Fitting an Antibody to a Charged Surface of Ribonuclease VapC

A protein surface that mixes acidic, basic and nonpolar side chains poses a chemical problem. A binder must cover the nonpolar groups while finding partners for any charges it takes out of water. The target here, ribonuclease VapC from Actinomycetes, presents such a surface to an antibody Fv. All the structures and outcomes that follow are computed predictions about the interface, not measurements.

Target sequence: MTTTSIPVAIGDTSGLIAFFNADDKHHAAARATIASIGHLVVSPCILAELDYLLATRKGPHVSNPILGYIASRVASGRWEVPGIGPMLPAVHAVLQDYPGIGLADATNVVLAREFRTNAIVTLDWKHFRMIRPLTPHEAFHMLPGD

Starting antibody: VH: QVQLQQSGAELVRPGTSVKISCKASGYTFTKYLTGWVKQRPGHGLEWIGDILPRNGDTNYNEKFKGKATLTADTSSSTAYMQLSSLTSEDSAVYFCATEQGYTEYWGQGTTLTVSS VL: DIQMTQSSSSFSVSLGDRTTITCKASEDITTKLAWFQQKPGNAPRLLISGASNLETGVPSRFSGSGSGKDYTLSITSLQTEDVATYYCQQSLGDTDTFGGGTKLEIK

Backbone model:
């Protein structure tokens, strides 16, 4: 099967944990996946969650340099951390439709629409399999694949 | 209120098939996964698989591929699990369940006894 | 598949004591972890979702913690109605996996 470049994808916490944590079973797949993405969108909600989990598990000597890495990817234009204030009404509507998915997941659903993609970098396949995209797609494209 | 009502207990012979139903009420059946769980005495809980009624998408525990078939009827808000080629090892209580955000709702269980 | 290991299959605890039940995942499940209580003849009852979120109506003596691969259910001031089997469940990925269960008894 040919490798396909994905122009834009949304980053989720579990996918980014796999990307940064060399001990993660999915680390190699997450590295390859993100390398193949032209532009990765990471919400502020995901940044906060990622920082909390890395700092709690590994300490700030690990989590602080990871923010530095993300900042450099943003400076180069390969990654983006958008403001979410204007999209909060849409995020709220997604939470009314799926009350228990949480703010971070609901924000990712709206960002997928805003960036016209169905691609999500996540290991939370059950949630994103269940949720109907706001784009015309029938389902999210969850990465990494197998 | 969210409820999952399962069909009644079954006593069947080896080699036959059975179909257990799970009727949903109090929520939008098509939006959420319906999962199935097996429990034998002394064996804890085993996840069998789940189905998304909106599009019929299923996912199975490898151990149950070929044993269990999951379907959903959106017009009656009812999920079904068919178990085939029954043996005594299929004797168990079977639960359906659905995840509703921060909480999870379970059916009352259906006892299946496979006896020669 | 993600394996979930509960290291103790059963143990006895005195009324009023604090106890903990542990659950270890074979891979990082990023807090996608639930705890269930099951009494004989009943369906499992959700206690904790997202590793630490107490379900409405569950007594505050129950709490959950953990991240990565290691998770804990704590019960402070054990009561007689807490005699049950406790299961963890992971829901990361496309499969669910339960731990083997931990049966809690009163000495």
């Amino acid at each position: 099967m040919t490798t396909t470049s994905i122009p834009v994808a949304i980053g989720d916490t579990s996918g980014l944990i796999a990307f940064f944590n060399a001990d993660d079973k999915h680390h190699a797949a997450a590295r390859a996946t993100i390398a193949s993405i032209g532009h990765l969108v990471v919400s502020p909600c995901i940044l906060a969650e990622l920082d909390y989990l890395l700092a709690t598990r590994k300490g700030p000597h690990v989590s602080n340099p990871i923010l530095g890495y993300i900042a450099s990817r943003v400076a180069s234009g390969r990654w983006e951390v958008p403001g979410i204030g204007p999209m909060l009404p849409a995020v709220h509507a997604v939470l009314q439709d799926y009350p228990g998915i949480g703010l971070a997941d609901a924000t990712n659903v709206v960002l997928a629409r805003e960036f016209r993609t169905n691609a999500i970098v996540t290991l939370d396949w059950k949630h994103f399999r269940m949720i109907r995209p706001l784009t015309p797609h029938e389902a999210f494209h969850m990465l990494p694949g197998d | 209120q969210v409820q999952l009502q399962q069909s009644g207990a079954e006593l069947v012979r080896p080699g036959t098939s059975v179909k257990i139903s799970c009727k949903a009420s109090g929520y939008t059946f098509t939006k959420y996964l319906t999962g199935w769980v097996k429990q034998r005495p002394g064996h804890g809980l085993e996840w069998i698989g789940d189905i998304l009624p909106r599009n019929g998408d299923t996912n199975y525990n490898e151990k149950f591929k070929g044993k269990a078939t999951l379907t959903a009827d959106t017009s009656s808000s009812t999920a079904y699990m068919q178990l085939s080629s029954l043996t005594s090892e299929d004797s168990a209580v079977y639960f359906c369940a659905t995840e509703q955000g921060y909480t999870e709702y379970w059916g009352q269980g259906t006892t299946l006894t496979v006896s020669s | 598949d993600i394996q979930m290991t509960q290291s103790s299959s059963s143990f006895s605890v005195s009324l009023g004591d604090r106890t903990t039940i542990t659950c270890k995942a074979s891979e990082d499940i990023t807090t996608k972890l639930a705890w269930f209580q099951q009494k004989p003849g009943n369906a499992p009852r959700l206690l904790i979702s997202g590793a630490s979120n107490l379900e409405t109506g569950v007594p505050s003596r129950f709490s959950g913690s953990g991240s990565g691969k290691d998770y804990t259910l704590s019960i402070t001031s054990l009561q007689t109605e807490d005699v049950a089997t406790y299961y963890c469940q992971q829901s990361l990925g496309d499969t669910d996996t339960f731990g083997g269960g931990t049966k809690l008894e009163i000495k």

Numbering runs sequentially along each chain. Antibody residues are marked heavy-chain or light-chain, and unmarked residues belong to the target. Each mutant is compared with the parent, the best design up to that point.

The first mutant has serine in place of light-chain Asp94, which lies against the target's Trp125 from CDR-L3. The mutation is predicted to be neutral, and the parent stays. Serine keeps the tryptophan contact, suggesting that no charge is needed here, while light-chain Glu27 loses its packing with Lys25.

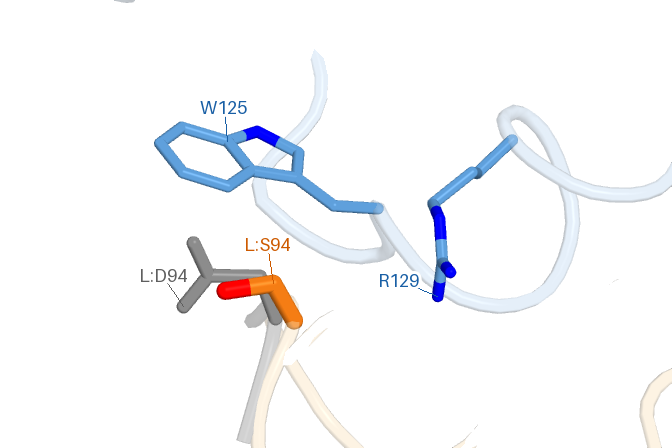
Serine in place of light-chain Asp94 near Trp125 and Arg129, with the old side chain gray, the new one orange and target residues blue. In every panel, a dashed line is a polar contact in that particular model; the text goes by what most predictions agree on, which may be fewer bonds.

Next, alanine in place of heavy-chain Asp50, a CDR-H2 salt-bridge partner of Arg129, accompanies valine in place of light-chain Ser91, which grazes Asp124 and Lys126. This mutant ranks about level and is not kept. Valine stays peripheral, and Arg129 loses its salt bridges to both heavy-chain Asp50 and heavy-chain Asp57. New contacts may compensate, as heavy-chain Tyr32 meets Tyr98 and the heavy-chain Gly101 backbone hydrogen-bonds to His127.

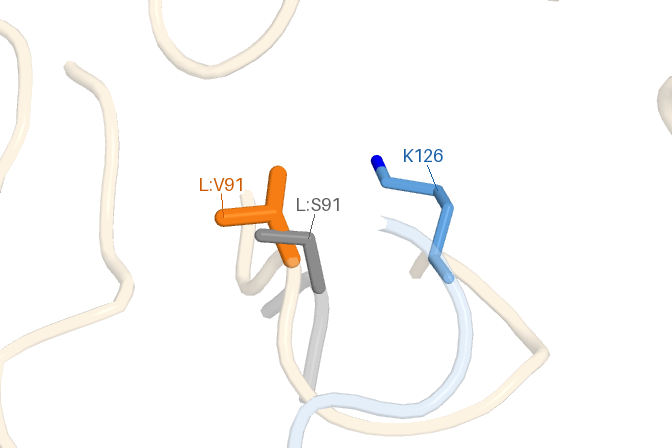
Valine in place of light-chain Ser91, shown with Lys126.

Another mutant puts valine in place of light-chain Asp28, which pairs with Arg57 but sits near the like-charged Asp24, and aspartate in place of light-chain Ser91. It is predicted to bind worse. The new aspartate pairs with Lys126, but the Arg57 salt bridge goes, along with packing on Ile17 and a backbone hydrogen bond to Lys126. These losses probably outweigh the gain.

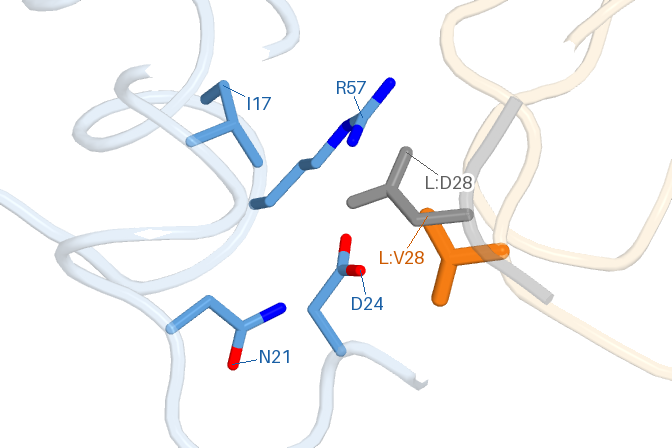
Valine in place of light-chain Asp28, among Ile17, Asn21, Asp24 and Arg57.

Threonine in place of heavy-chain Glu99 alters a CDR-H3 residue that forms a salt bridge with Lys126. The mutation is predicted to be tolerated, without displacing the parent. Threonine only brushes Lys126 and Met130, while heavy-chain Tyr32 gains contact with Tyr98. The bridge may be dispensable because light-chain Asp96 also pairs with this lysine.

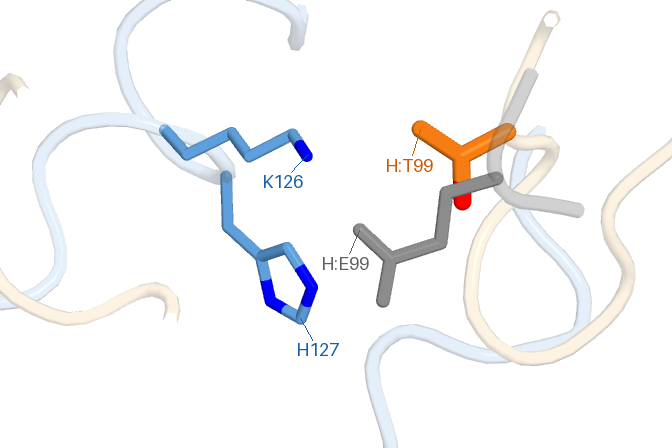
Threonine in place of heavy-chain Glu99, beside Lys126 and His127.

Aspartate in place of heavy-chain Leu52, which rests on Met130 from CDR-H2, is combined with tyrosine in place of light-chain Asp94, the neighbor of Trp125. The mutant ranks far worse, and no reliable binding arrangement emerges. A charge against methionine or a crowded ring could be responsible, but the two cannot be separated.

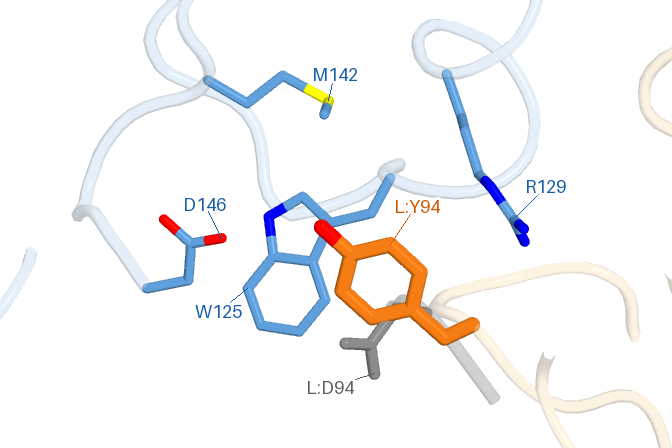
Tyrosine in place of light-chain Asp94, with Trp125, Arg129, Met142 and Asp146.

In CDR-L1, light-chain Glu27 forms a salt bridge with Lys25 and a hydrogen bond with His26. Asparagine takes its place, together with glycine in place of light-chain Asp94 beside Trp125. The modelled interface improves, and this mutant becomes the parent. Asparagine hydrogen-bonds to Asp24 and the Lys25 backbone, while glycine all but leaves Trp125 and light-chain Gly93 loses its bond to Lys126. A neutral amide may suit this partly acidic loop, though either mutation could account for the gain.

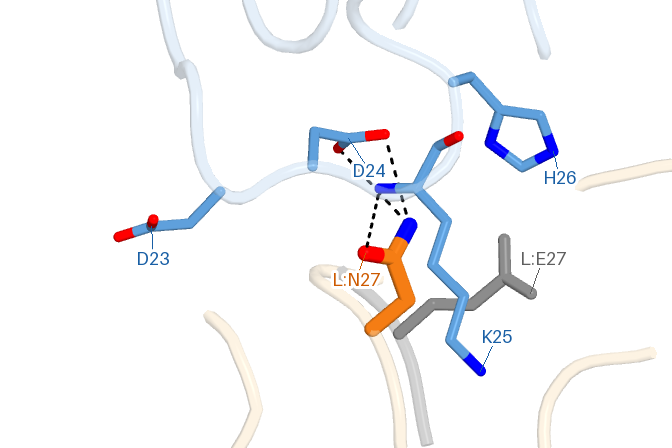
Asparagine in place of light-chain Glu27, beside Asp23, Asp24, Lys25 and His26.

The next mutant has glycine in place of heavy-chain Asp57, which holds Arg129 by a salt bridge and a backbone hydrogen bond, and proline in place of light-chain Gly93, whose backbone bonds to that of Leu123. The pair is predicted to be severely damaging. The antibody shifts, neither new residue keeps a steady contact, and light-chain Leu92 leaves Leu123. Proline has no backbone NH and restricts loop shape, so it may disrupt CDR-L3 just as the Arg129 contacts are lost.

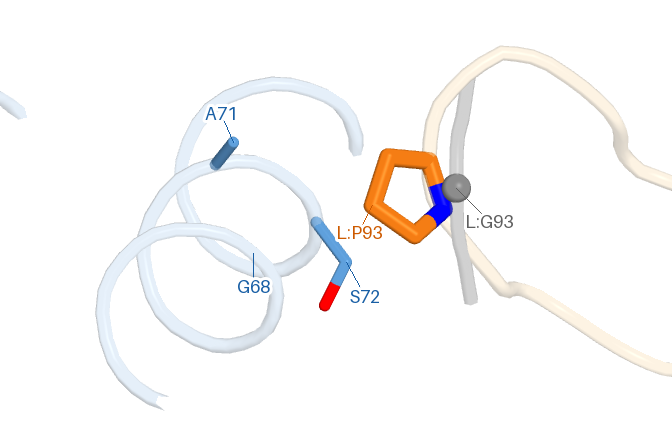
Proline in place of light-chain Gly93, with the old binder laid onto the new pose near Gly68, Ala71 and Ser72.

Heavy-chain Arg54 hydrogen-bonds to the Met130 backbone and lies against Arg132 despite their like charges. Isoleucine replaces it, along with valine in place of light-chain Thr31, at the fringe of Leu53. Predicted binding is much worse. The antibody moves, isoleucine finds no stable partner, and heavy-chain Lys31 no longer packs against Asp97. Since valine remains as marginal as threonine, losing the arginine's reach and hydrogen bond is the likelier cause.

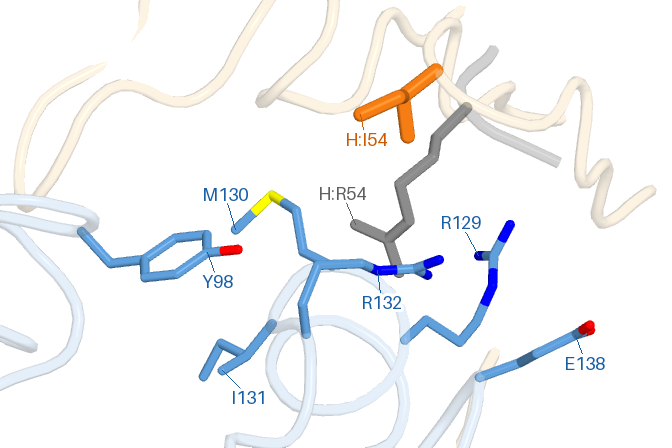
Isoleucine in place of heavy-chain Arg54, with Tyr98, Arg129, Met130, Ile131, Arg132 and Glu138.

Tyrosine in place of heavy-chain Leu52, on Met130, comes with glutamine in place of heavy-chain Glu99, the partner of Lys126. This mutant ranks far below the parent and yields no trustworthy complex. Threonine has already shown that the charge at heavy-chain position 99 can be spared, so suspicion falls on the bulky tyrosine.

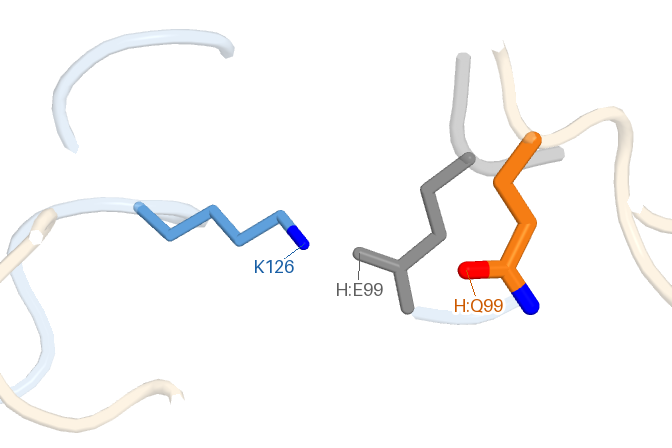
Glutamine in place of heavy-chain Glu99 near Lys126, with the mutant laid onto the earlier design's pose.

Phenylalanine in place of heavy-chain Gly101 changes a CDR-H3 position that scarcely reaches Pro99 and Gly100. The mutation is predicted to be beneficial and is carried forward. The ring settles among Tyr98, Gly100, Ile101, His127, Met130 and Ile131, apparently filling a largely nonpolar hollow that glycine leaves empty. Heavy-chain Tyr102 also gains contact with His127, although heavy-chain Lys31 loses its packing on Asp97.

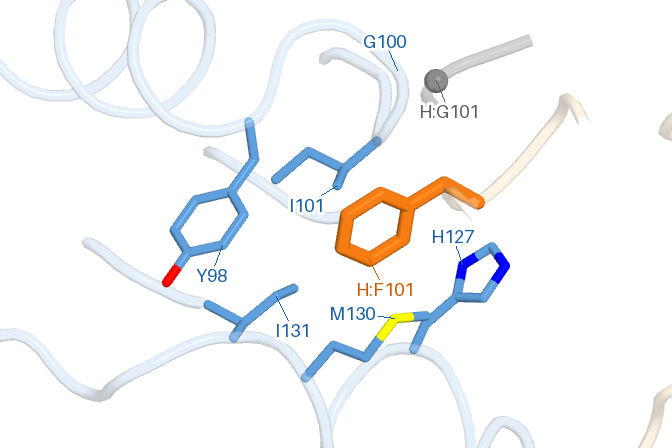
Phenylalanine in place of heavy-chain Gly101 among Tyr98, Gly100, Ile101, His127, Met130 and Ile131, with the old binder laid onto the new pose.

Phenylalanine then goes in place of both heavy-chain Leu33, which touches Lys126 and Met130, and light-chain Leu92, which touches Leu123. The modelled interface deteriorates sharply. The heavy-chain ring adds contact with Arg129 and the light-chain ring with Ser14 and Asp124, but hydrogen bonds to Arg129 and Asp24 disappear, as does the packing of light-chain Thr30 on Ser14. Extra bulk at already occupied sites may push neighboring contacts apart.

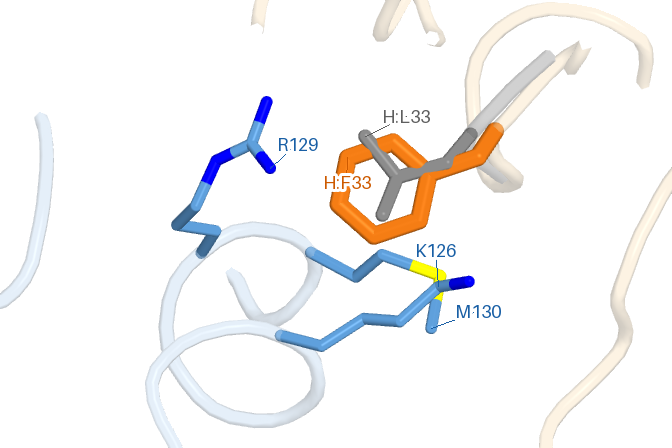
Phenylalanine in place of heavy-chain Leu33, against Lys126, Arg129 and Met130.

Arginine in place of heavy-chain Asp50, now paired with both Lys126 and Arg129, is joined by glycine in place of heavy-chain Leu52, on Met130. The combination is predicted to be strongly deleterious, with no dependable fit to the target. It plausibly sets a positive charge against basic residues while uncovering the methionine.

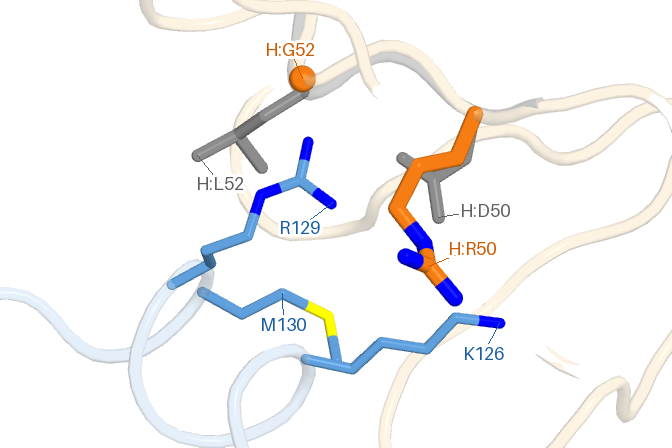
Arginine and glycine in place of heavy-chain Asp50 and Leu52 near Lys126, Arg129 and Met130, with the mutant laid onto the earlier design's pose.

Within CDR-H3, aspartate in place of heavy-chain Glu99, which pairs with Lys126, accompanies arginine in place of heavy-chain Tyr102, which lies against His127. The mutant ranks better and becomes the parent. Aspartate keeps the salt bridge, touches Met130 and hydrogen-bonds to His127, while arginine rests on Gly100. Heavy-chain Lys31 regains its packing on Asp97, and light-chain Asp96 closes in on Lys126. The shorter acid may fit more snugly, but its contribution is not isolated.

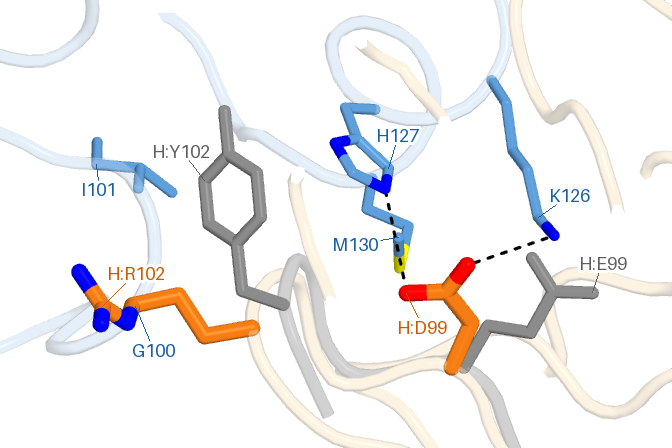
Aspartate and arginine in place of heavy-chain Glu99 and Tyr102, with Gly100, Ile101, Lys126, His127 and Met130.

Glutamine in place of heavy-chain Phe101 changes the side chain in the hollow lined by Tyr98, Met130 and Ile131. The mutant is predicted to bind worse. Glutamine still touches Gly100, Ile101, His127 and Met130 but misses Tyr98 and Ile131, and heavy-chain Asp99 loses its hydrogen bond to His127. A flexible polar chain seems a poor substitute for the ring.

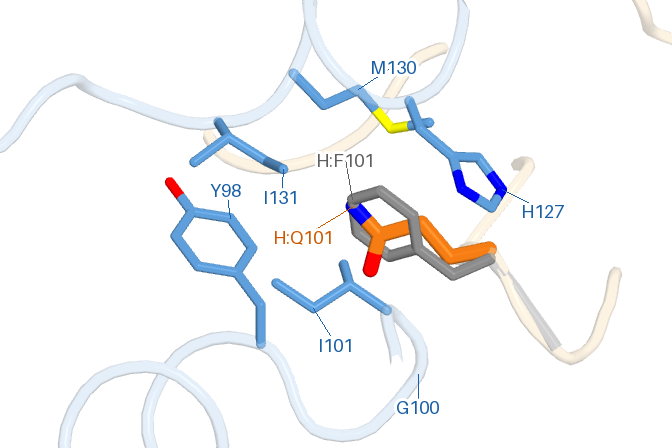
Glutamine in place of heavy-chain Phe101, among Tyr98, Gly100, Ile101, His127, Met130 and Ile131.

Isoleucine in place of heavy-chain Thr58, at the edge of Arg129, is paired with serine in place of light-chain Gly94, at the edge of Trp125. The ranking hardly changes, so the parent stands. Both positions remain peripheral, and a restored backbone hydrogen bond from light-chain Gly93 to Lys126 brings no clear advantage.

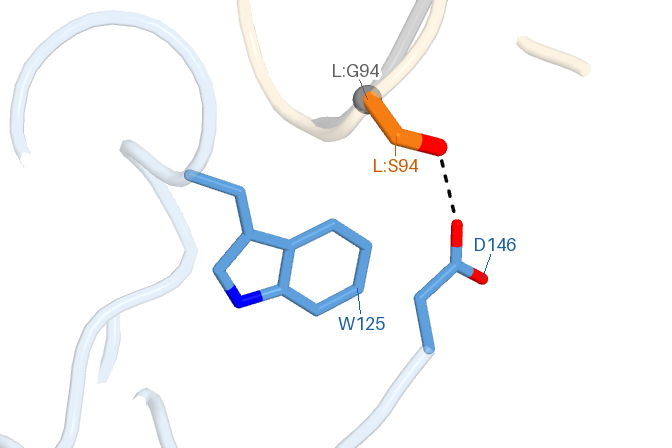
Serine in place of light-chain Gly94, with Trp125 and Asp146.

The best design carries light-chain Asn27 and Gly94 with heavy-chain Asp99, Phe101 and Arg102. It ranks far above the starting antibody, and its interface is predicted with confidence.

Final antibody: VH: QVQLQQSGAELVRPGTSVKISCKASGYTFTKYLTGWVKQRPGHGLEWIGDILPRNGDTNYNEKFKGKATLTADTSSSTAYMQLSSLTSEDSAVYFCATDQFRTEYWGQGTTLTVSS VL: DIQMTQSSSSFSVSLGDRTTITCKASNDITTKLAWFQQKPGNAPRLLISGASNLETGVPSRFSGSGSGKDYTLSITSLQTEDVATYYCQQSLGGTDTFGGGTKLEIK

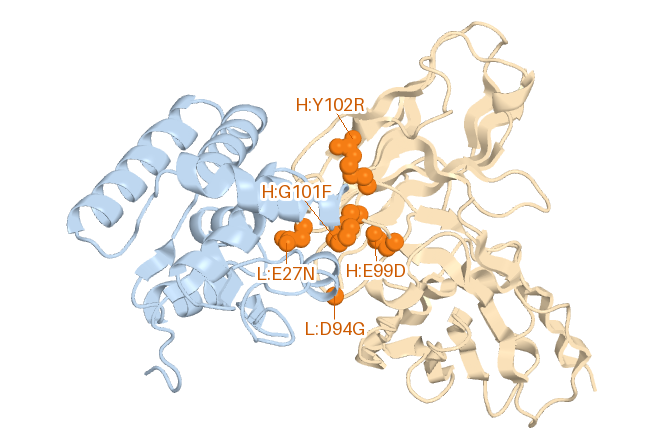
The final complex, with the target pale blue, the antibody pale orange and side chains that differ from the start as orange spheres.

The predictions favor a nonpolar center surrounded by matched polar groups. The clearest preference is for an aromatic ring at heavy-chain position 101, in the hollow by Tyr98, Met130 and Ile131. Leucines at heavy-chain 33 and 52 cover Met130, and another at light-chain 92 covers Leu123. Every mutant that replaces one of them ranks far worse, though always with a second mutation present.

Around this center, the favored design sets acids at heavy-chain 50, 57 and 99 and light-chain 96 against Lys126 and Arg129, although some of these bridges can be spared. It keeps heavy-chain Arg54 on the Met130 backbone, light-chain Asp28 on Arg57, and heavy-chain Lys31 and light-chain Lys32 on Asp97 and Asp124. An amide appears to suit light-chain 27, and small residues suffice at light-chain 94. The predictions argue against positive charge facing Lys126 and Arg129, proline at light-chain 93, and larger rings where leucine already fits.